User: The target is an MPN domain-containing protein from Bacillaceae: MTKDKLIIPESCYKVIMEHGRSNLPYESCGLVSGKGRHVQTVWKLVNEIKSDRRYFVGEKVIERTLEQIDKKKEKVIAIYHSHPATEPIPSSYDIVNHPNDELVMMIISYKSDKPQLKCYRVHNKTYNECLFLIDPNS

The starting antibody Fv is: VH: QVQLVQSGAEVKKPGASVKVSCKAFGYDFLFYAMHWVRQAPGQGLEWVGWIAQASGDTNYAQKFQGRVTMTRDTSISTAYMELSRLRSDDTAVYYCARNLSFNGAFSIWGQGTMVTVSS VL: DIQMTQSPSSVSASVGDRVTIACRASESVEILLNWYQQRPGKAPQLLIYAAKLLPSGVPSRFSGSGSGTDFTLTINSLQPEDFATYYCQQSLSLPFTFGGGTKLEIK

Predicted structure:
């Protein structure tokens, strides 16, 4: 199933970028929620480990966050994590451990001086790029 | 409470098929994948495959490819595993298991379904 | 496929003992190594994930260590309920694979 282009408010993009930058050299992660293709809320999560290649989030934190999203009448659109030192391309671990293939995988990379965001649809052992637009007046 | 409840024991003849169900309670069924793991009597654990609950996409271990089918009914939060062309060495307890968020450790397990294949 | 080898295959110990169980992967699994406890007639239960992290409710007498290919599970001050079979499992790549198990028996 193919989704339309994601619309990401600039304020939401800045939250994701600042979260990833502040967590360097380790991976950051979080959830993104909204309605349809429109992102509305970024949910920063605490990575349980200090790793530049992996992240883990507590079960209770995930369940509480999902409850909060539901209370806001939003739905999870994407899961994001950062790549502190590598390209914004899914690893085989990222693909295998993506919990829900209807959710977009967002990766923000700090390999280059300018952070680079990419979005993907993930299916089993494969992935395809998902288009997005950052809305500058939001 | 978060739990997985499986269907009851099955006795089958070689060549038959079996379909095991796994009903989920107390969590967001669509957010997580469902894994299936089997254990032959007196033996260790063997991963059979997994199903993405939202899309129904599957990934099977090579030795089961062509004989296993994993499905789900999202309206009743239930996953299914069907194994066809049963052999005596398919005799095992079959477990459904839910992964931890963002990794392949299995935090919640069903109680297991014994499938006995005998002539 | 990544092969997981456990040693010993069984061990006899007394309540209060310290027990160490080893798990070796055929290639690096980084820290993506999990441990399960299985009591007779019961489903496995997650004991350790990411080599050393304890799920909520797991007693602190259990600890895990290692990275790459060599991992250990340690049980300090063994309790009667700890007599079970223990399995390691890698979660780096599909198919996920388990060690052959270590049966811990009361002496």
């Amino acid at each position: 199933m193919t989704k339309d282009k994601l619309i990401i408010p600039e304020s939401c993009y800045k939250v994701i970028m600042e979260h990833g930058r502040s967590n360097l050299p380790y991976e950051s992660c979080g959830l993104v929620s909204g309605k349809g293709r429109h992102v509305q809320t970024v949910w920063k999560l605490v990575n349980e480990i200090k790793s530049d290649r992996r992240y883990f989030v507590g079960e209770k934190v995930i369940e509480r966050t999902l409850e909060q999203i539901d209370k806001k009448k939003e739905k999870v659109i994407a899961i994001y994590h950062s790549h502190p030192a590598t390209e914004p391309i899914p690893s085989s671990y990222d693909i295998v451990n993506h919990p829900n293939d209807e959710l977009v995988m967002m990766i923000i990379s700090y390999k280059s001086d300018k952070p680079q965001l990419k979005c993907y649809r993930v299916h089993n052992k494969t992935y395809n790029e998902c288009l997005f637009l950052i809305d500058p007046n939001s | 409470q978060v739990q997985l409840v499986q269907s009851g024991a099955e006795v089958k003849k070689p060549g038959a098929s079996v379909k095991v169900s796994c009903k989920a309670f107390g969590y967001d069924f669509l957010f997580y994948a469902m894994h299936w793991v089997r254990q032959a009597p007196g033996q260790g654990l063997e991963w059979v495959g997994w199903i993405a609950q939202a899309s129904g996409d599957t990934n099977y271990a090579q030795k089961f490819q062509g004989r296993v089918t994993m499905t789900r009914d999202t309206s009743i939060s239930t996953a299914y595993m069907e194994l066809s062309r049963l052999r005596s060495d398919d005799t095992a307890v079959y477990y459904c298991a839910r992964n931890l968020s963002f990794n392949g450790a299995f935090s919640i397990w069903g109680q297991g379904t014994m499938v006995t294949v005998s002539s | 496929d990544i092969q997981m080898t456990q040693s010993p295959s069984s061990v006899s110990a007394s309540v209060g003992d310290r027990v160490t169980i080893a798990c070796r992967a055929s290639e690096s699994v980084e820290i993506l190594l999990n441990w399960y406890q299985q009591r007779p007639g019961k489903a496995p239960q997650l004991l350790i994930y990411a080599a050393k992290l304890l799920p909520s409710g797991v007693p602190s007498r259990f600890s895990g260590s290692g990275s790459g290919t060599d991992f250990t599970l340690t049980i300090n001050s063994l309790q009667p309920e700890d007599f079970a079979t223990y399995y390691c499992q890698q979660s780096l790549s599909l198919p996920f694979t388990f060690g052959g198990g270590t049966k811990l028996e009361i002496k």

How does it sit?

Model: Every structure and outcome here is predicted, not measured. Numbering is sequential along each chain; antibody residues are marked heavy or light, and unmarked residues are the target's.

Heavy Phe31 and heavy Phe102 cover a hydrophobic patch around Ile62. Both chains surround Phe56, and heavy Arg98 forms a salt bridge with Glu59.

User: Heavy Gly104's backbone hydrogen-bonds to Asn97; light Pro55 has no steady contact. Should heavy Gly104Ser and light Pro55His go into affinity maturation?

Model: Yes; predicted binding improves, making this the reference. Serine adds a second hydrogen bond to Asn97, and histidine reaches Glu59. Either could explain the gain.

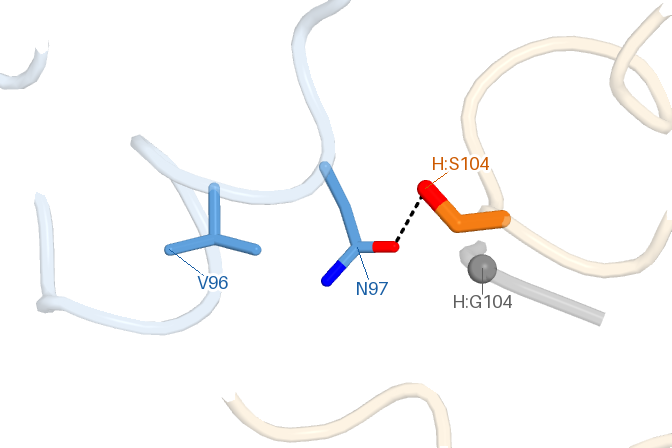
Heavy Gly104Ser beside Val96 and Asn97, with the old residue gray, the new orange and the target blue. The close-ups each come from a single predicted structure, whose polar contacts are dashed; some don't hold up in repeat predictions, and the text doesn't count them.

User: Heavy Ala33 touches Pro99, and light Ile31 touches Phe56. Should I expect heavy Ala33Tyr with light Ile31Met to boost binding?

Model: No, expect a decline. Tyrosine adds Asn100, while methionine trades Phe56 for Ile49 and Arg54. Heavy Phe31 loses Ile62, suggesting that the mutations disturb neighboring packing.

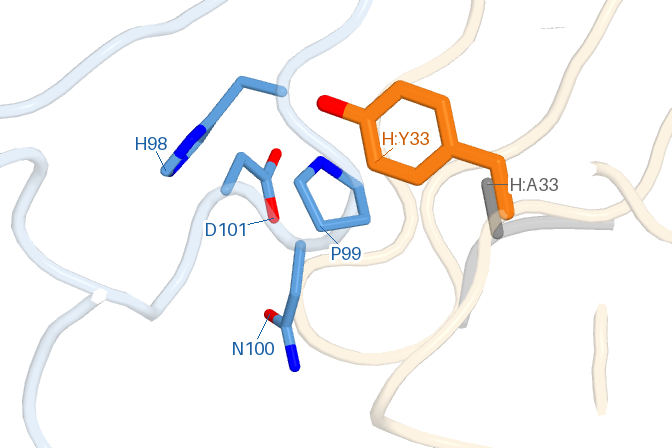
Heavy Ala33Tyr beside Pro99 and Asn100.

User: Heavy Phe31 covers Leu31, Ile62, Leu66 and Leu103; heavy Trp50, Asn103 and Ser107 contact Val96, Phe56 and Glu59 respectively. Does combining heavy Phe31Val, Trp50Val, Asn103Val and Ser107Tyr outperform the reference?

Model: No; it is predicted to underperform badly. No reliable pose emerges, so contacts cannot explain why, though removing two aromatic side chains may cost packing.

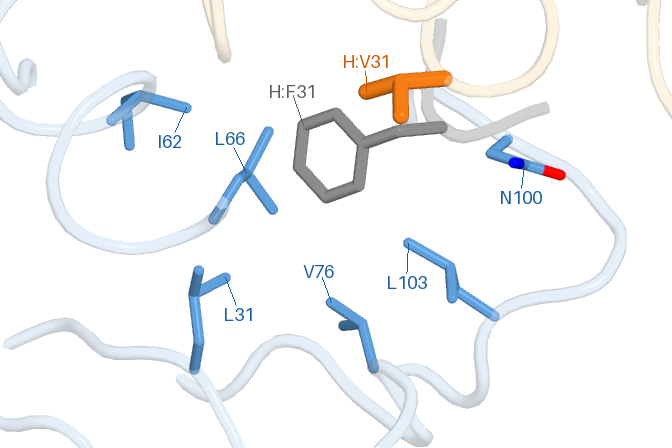
Heavy Phe31Val among Leu31, Ile62, Leu66 and Leu103.

User: Heavy Phe102 nestles among Leu31, Tyr55, Val57, Ile62 and Ile79; light Tyr49 hydrogen-bonds to Glu48 and touches Phe56. Do heavy Phe102Met and light Tyr49Phe tighten binding?

Model: No; modelled binding is far weaker. Methionine keeps only Tyr55 and Val57, probably underfilling the pocket, and phenylalanine lacks the hydroxyl for Glu48.

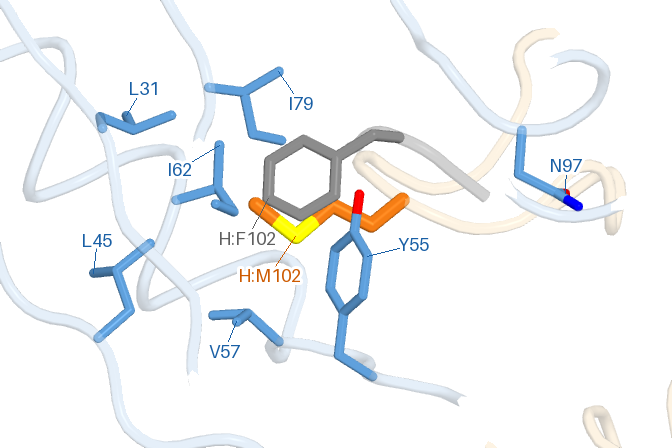
Heavy Phe102Met among Tyr55, Val57, Ile62 and Ile79.

User: Heavy Leu100 rests against Glu59, and light Leu32 against Phe56 and Tyr93. Should heavy Leu100His and light Leu32Val go forward?

Model: Yes; computed binding improves, and both join the reference. Histidine hydrogen-bonds to Glu59, plausibly suiting an acidic neighbor better than leucine does. The smaller valine keeps Phe56.

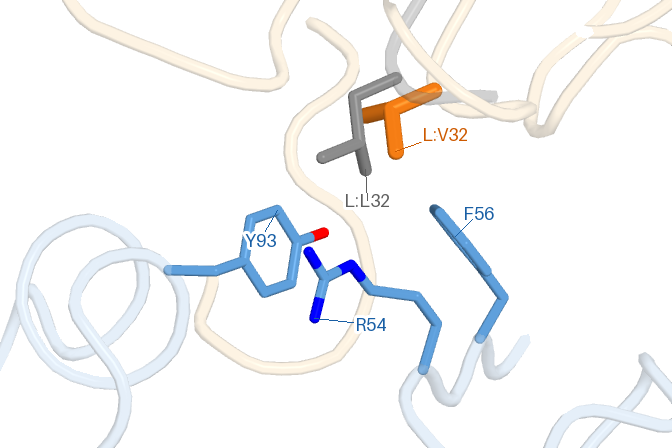
Light Leu32Val beside Phe56 and Tyr93.

User: Heavy Phe31 and Tyr32 share Leu66, light Ile31 touches Ile49, and light Tyr49 bonds to Glu48. Should I expect a boost from heavy Phe31Tyr and Tyr32Phe with light Ile31Tyr and Tyr49His?

Model: No, expect a steep decline. The antibody's placement becomes too uncertain to read contacts. A hydroxyl pushed into the hydrophobic patch is one possible cause.

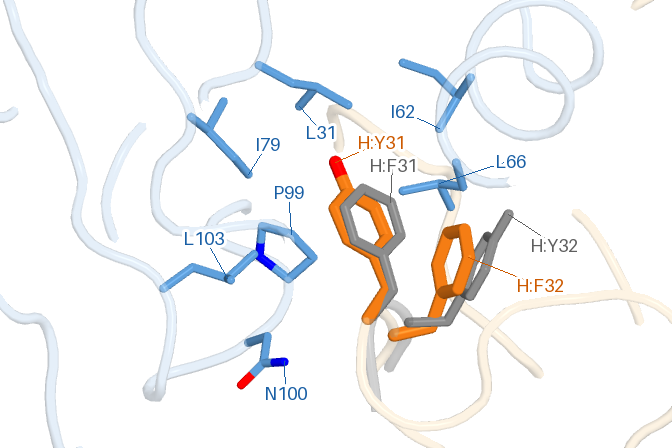
Heavy Phe31Tyr and heavy Tyr32Phe near Ile62 and Leu66.

User: Heavy Ala52 grazes Pro99, heavy Asp57 bonds to Asn124, heavy Asn103 touches Phe56, and light Glu30 pairs with Arg53 and Arg54. Do heavy Ala52Leu, Asp57Asn and Asn103Asp with light Glu30Asp outperform the reference?

Model: They do in the predictions, and all four carry forward. Leucine lies against Asp101 and asparagine hydrogen-bonds to it, while both new aspartates preserve the earlier contacts. Removing a negative charge near Asp101 may help, but no mutation is isolated.

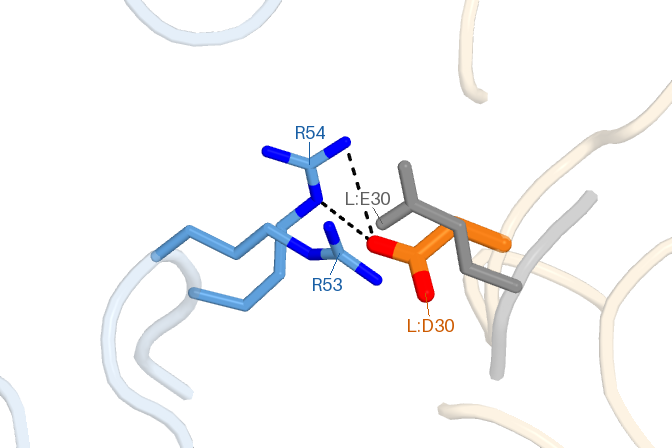
Light Glu30Asp beside Arg53 and Arg54.

User: Heavy Phe31 covers its patch, heavy Ser104 bonds to Asn97, heavy Ser107 bonds to Glu59, and light Ile31 touches Phe56. Do heavy Phe31Ile, Ser104Gly and Ser107Gly with light Ile31Val tighten binding?

Model: No, predicted binding is essentially unchanged, so the reference stays. Isoleucine and valine only graze the target, and both serine side-chain bonds vanish. A new backbone bond between heavy Ala33 and Pro99 may compensate, but the contacts leave the tie largely unexplained.

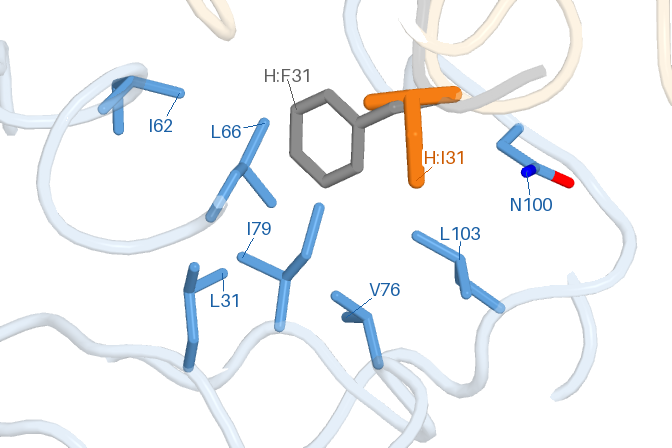
Heavy Phe31Ile near Ile62, Leu66 and Asn100.

User: Light Tyr49 contacts Glu48 and Phe56; light Ser56 touches Lys60. Should light Tyr49Phe and light Ser56Asn be adopted this round?

Model: No; they are predicted to undermine binding. The Phe56 and Lys60 contacts persist, so losing the hydroxyl's bond to Glu48 is the likeliest cause.

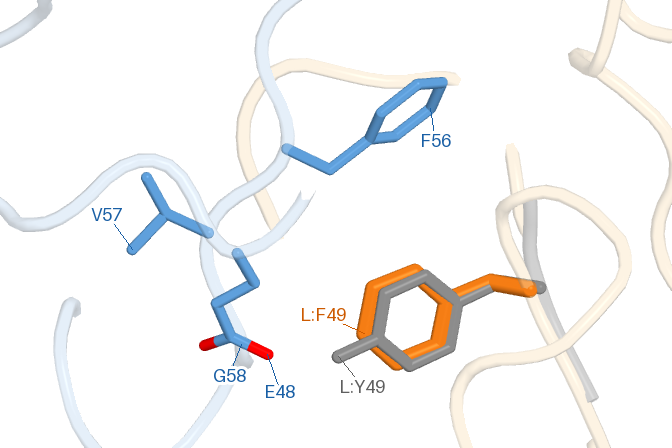
Light Tyr49Phe beside Glu48 and Phe56.

User: Heavy Ala54 sits against Glu102, and light Ala50 against Phe56. Is a boost likely from heavy Ala54Arg with light Ala50Phe?

Model: No, a large decline is expected. Arginine adds Asn100 and phenylalanine adds Ile49, yet the heavy chain loses contacts with Leu31, Gly58 and Leu66. The extra bulk may shift how the antibody sits.

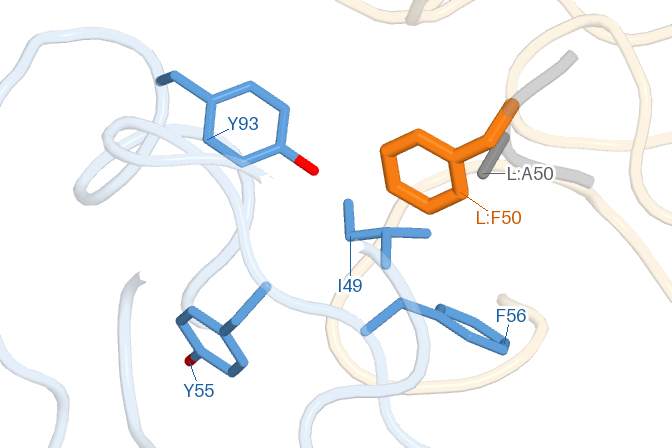
Light Ala50Phe beside Ile49 and Phe56.

User: Heavy His100 and Ser101 bond to the target's backbone at Glu59 and Val57, heavy Phe102 fills its pocket, and light Val32 touches Tyr93. Do heavy His100Lys, Ser101Ile and Phe102Tyr with light Val32Phe outperform the reference?

Model: No; predicted performance is far worse. Both bonds disappear, and tyrosine loses Leu31, Leu45 and Ile62, perhaps because its hydroxyl suits the oily pocket poorly. These losses apparently outweigh light Phe32's added contacts with Arg54 and Phe56.

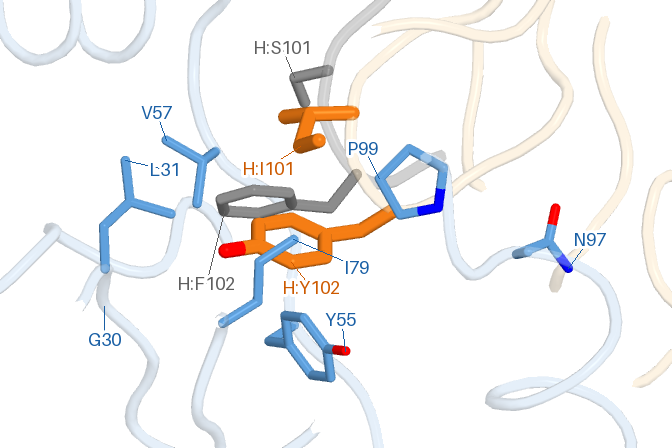
Heavy Phe102Tyr and heavy Ser101Ile near Tyr55, Val57 and Pro99.

User: Heavy Arg98 pairs with Glu59, which heavy Ile108 grazes; light Tyr49 bonds to Glu48, and light Leu92 touches Tyr93. Is binding tighter with heavy Arg98Tyr and Ile108Phe plus light Tyr49Asn and Leu92Trp?

Model: No; computed binding is much weaker. Phenylalanine meets Glu59 and tryptophan adds Arg54, but that packing probably cannot replace the lost salt bridge and Glu48 hydrogen bond.

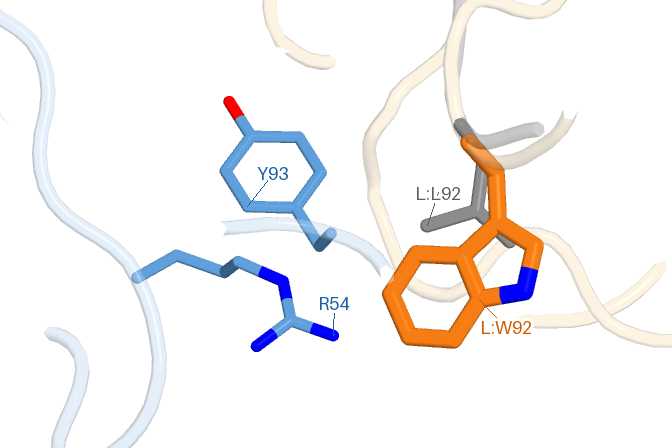
Light Leu92Trp beside Arg54 and Tyr93.

User: Heavy Asn99 skims Pro99, and light Ala50 touches Phe56. Should heavy Asn99Gly and light Ala50Gly go forward?

Model: They are optional; predicted binding seems unaffected, and the reference stays. Heavy Gly99 makes no lasting contact and light Gly50 only brushes Phe56, suggesting the removed side chains contribute little.

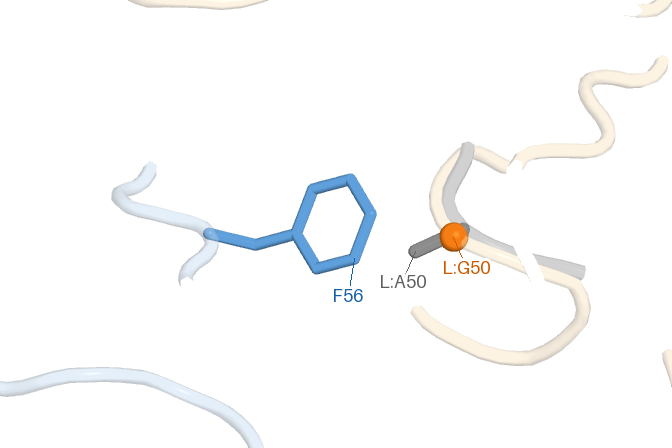
Light Ala50Gly beside Phe56.

User: Heavy Ser55 bonds to Asp101 and touches Glu102; heavy Asp103 lies against Phe56. Should I expect heavy Ser55His with heavy Asp103Ile to boost binding?

Model: No, expect no change; neither is kept. Heavy His55 hydrogen-bonds to both Asp101 and Glu102, and isoleucine retains Phe56. Packing lost elsewhere, including heavy Tyr32 against Leu66, may cancel any gain.

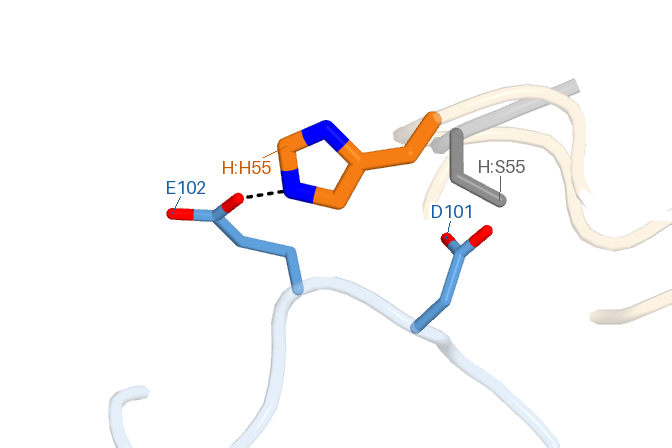
Heavy Ser55His beside Asp101 and Glu102.

User: Which design is best overall?

Model: The round seven design, predicted to bind far better than the start. It carries heavy Ala52Leu, Asp57Asn, Leu100His, Asn103Asp and Gly104Ser, plus light Glu30Asp, Leu32Val and Pro55His.

Its sequence is: VH: QVQLVQSGAEVKKPGASVKVSCKAFGYDFLFYAMHWVRQAPGQGLEWVGWILQASGNTNYAQKFQGRVTMTRDTSISTAYMELSRLRSDDTAVYYCARNHSFDSAFSIWGQGTMVTVSS VL: DIQMTQSPSSVSASVGDRVTIACRASESVDIVLNWYQQRPGKAPQLLIYAAKLLHSGVPSRFSGSGSGTDFTLTINSLQPEDFATYYCQQSLSLPFTFGGGTKLEIK

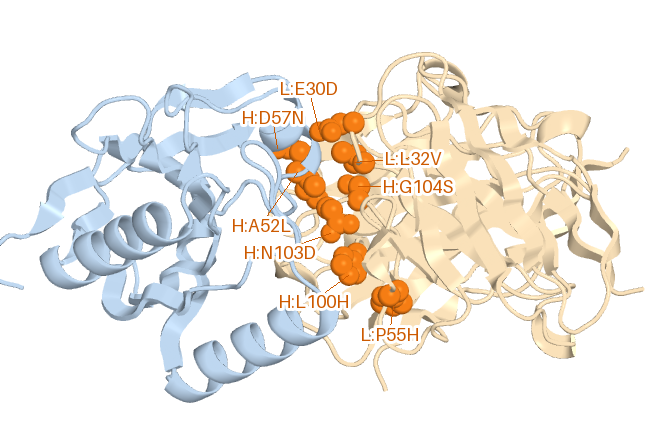
The final complex, with the target pale blue, the antibody pale orange and side chains that differ from the start as orange spheres.

User: What does this target want from a binder?

Model: The predictions favor phenylalanine at heavy 102 in the hydrophobic pocket and a large nonpolar residue at heavy 31, either phenylalanine or, in one combination, isoleucine. They favor hydrogen-bond donors facing the target's acids: light Tyr49 for Glu48, heavy Arg98 and His100 around Glu59, and heavy Asn57 for Asp101. An acidic light 30 pairs with Arg53 and Arg54, and a small heavy 104 bonds to Asn97.

Because the mutations come in groups, individual effects remain inferences. Still, the predictions argue against tyrosine at heavy 31 or 102, bulk at heavy 33, heavy 54 or light 50, and replacing light Tyr49.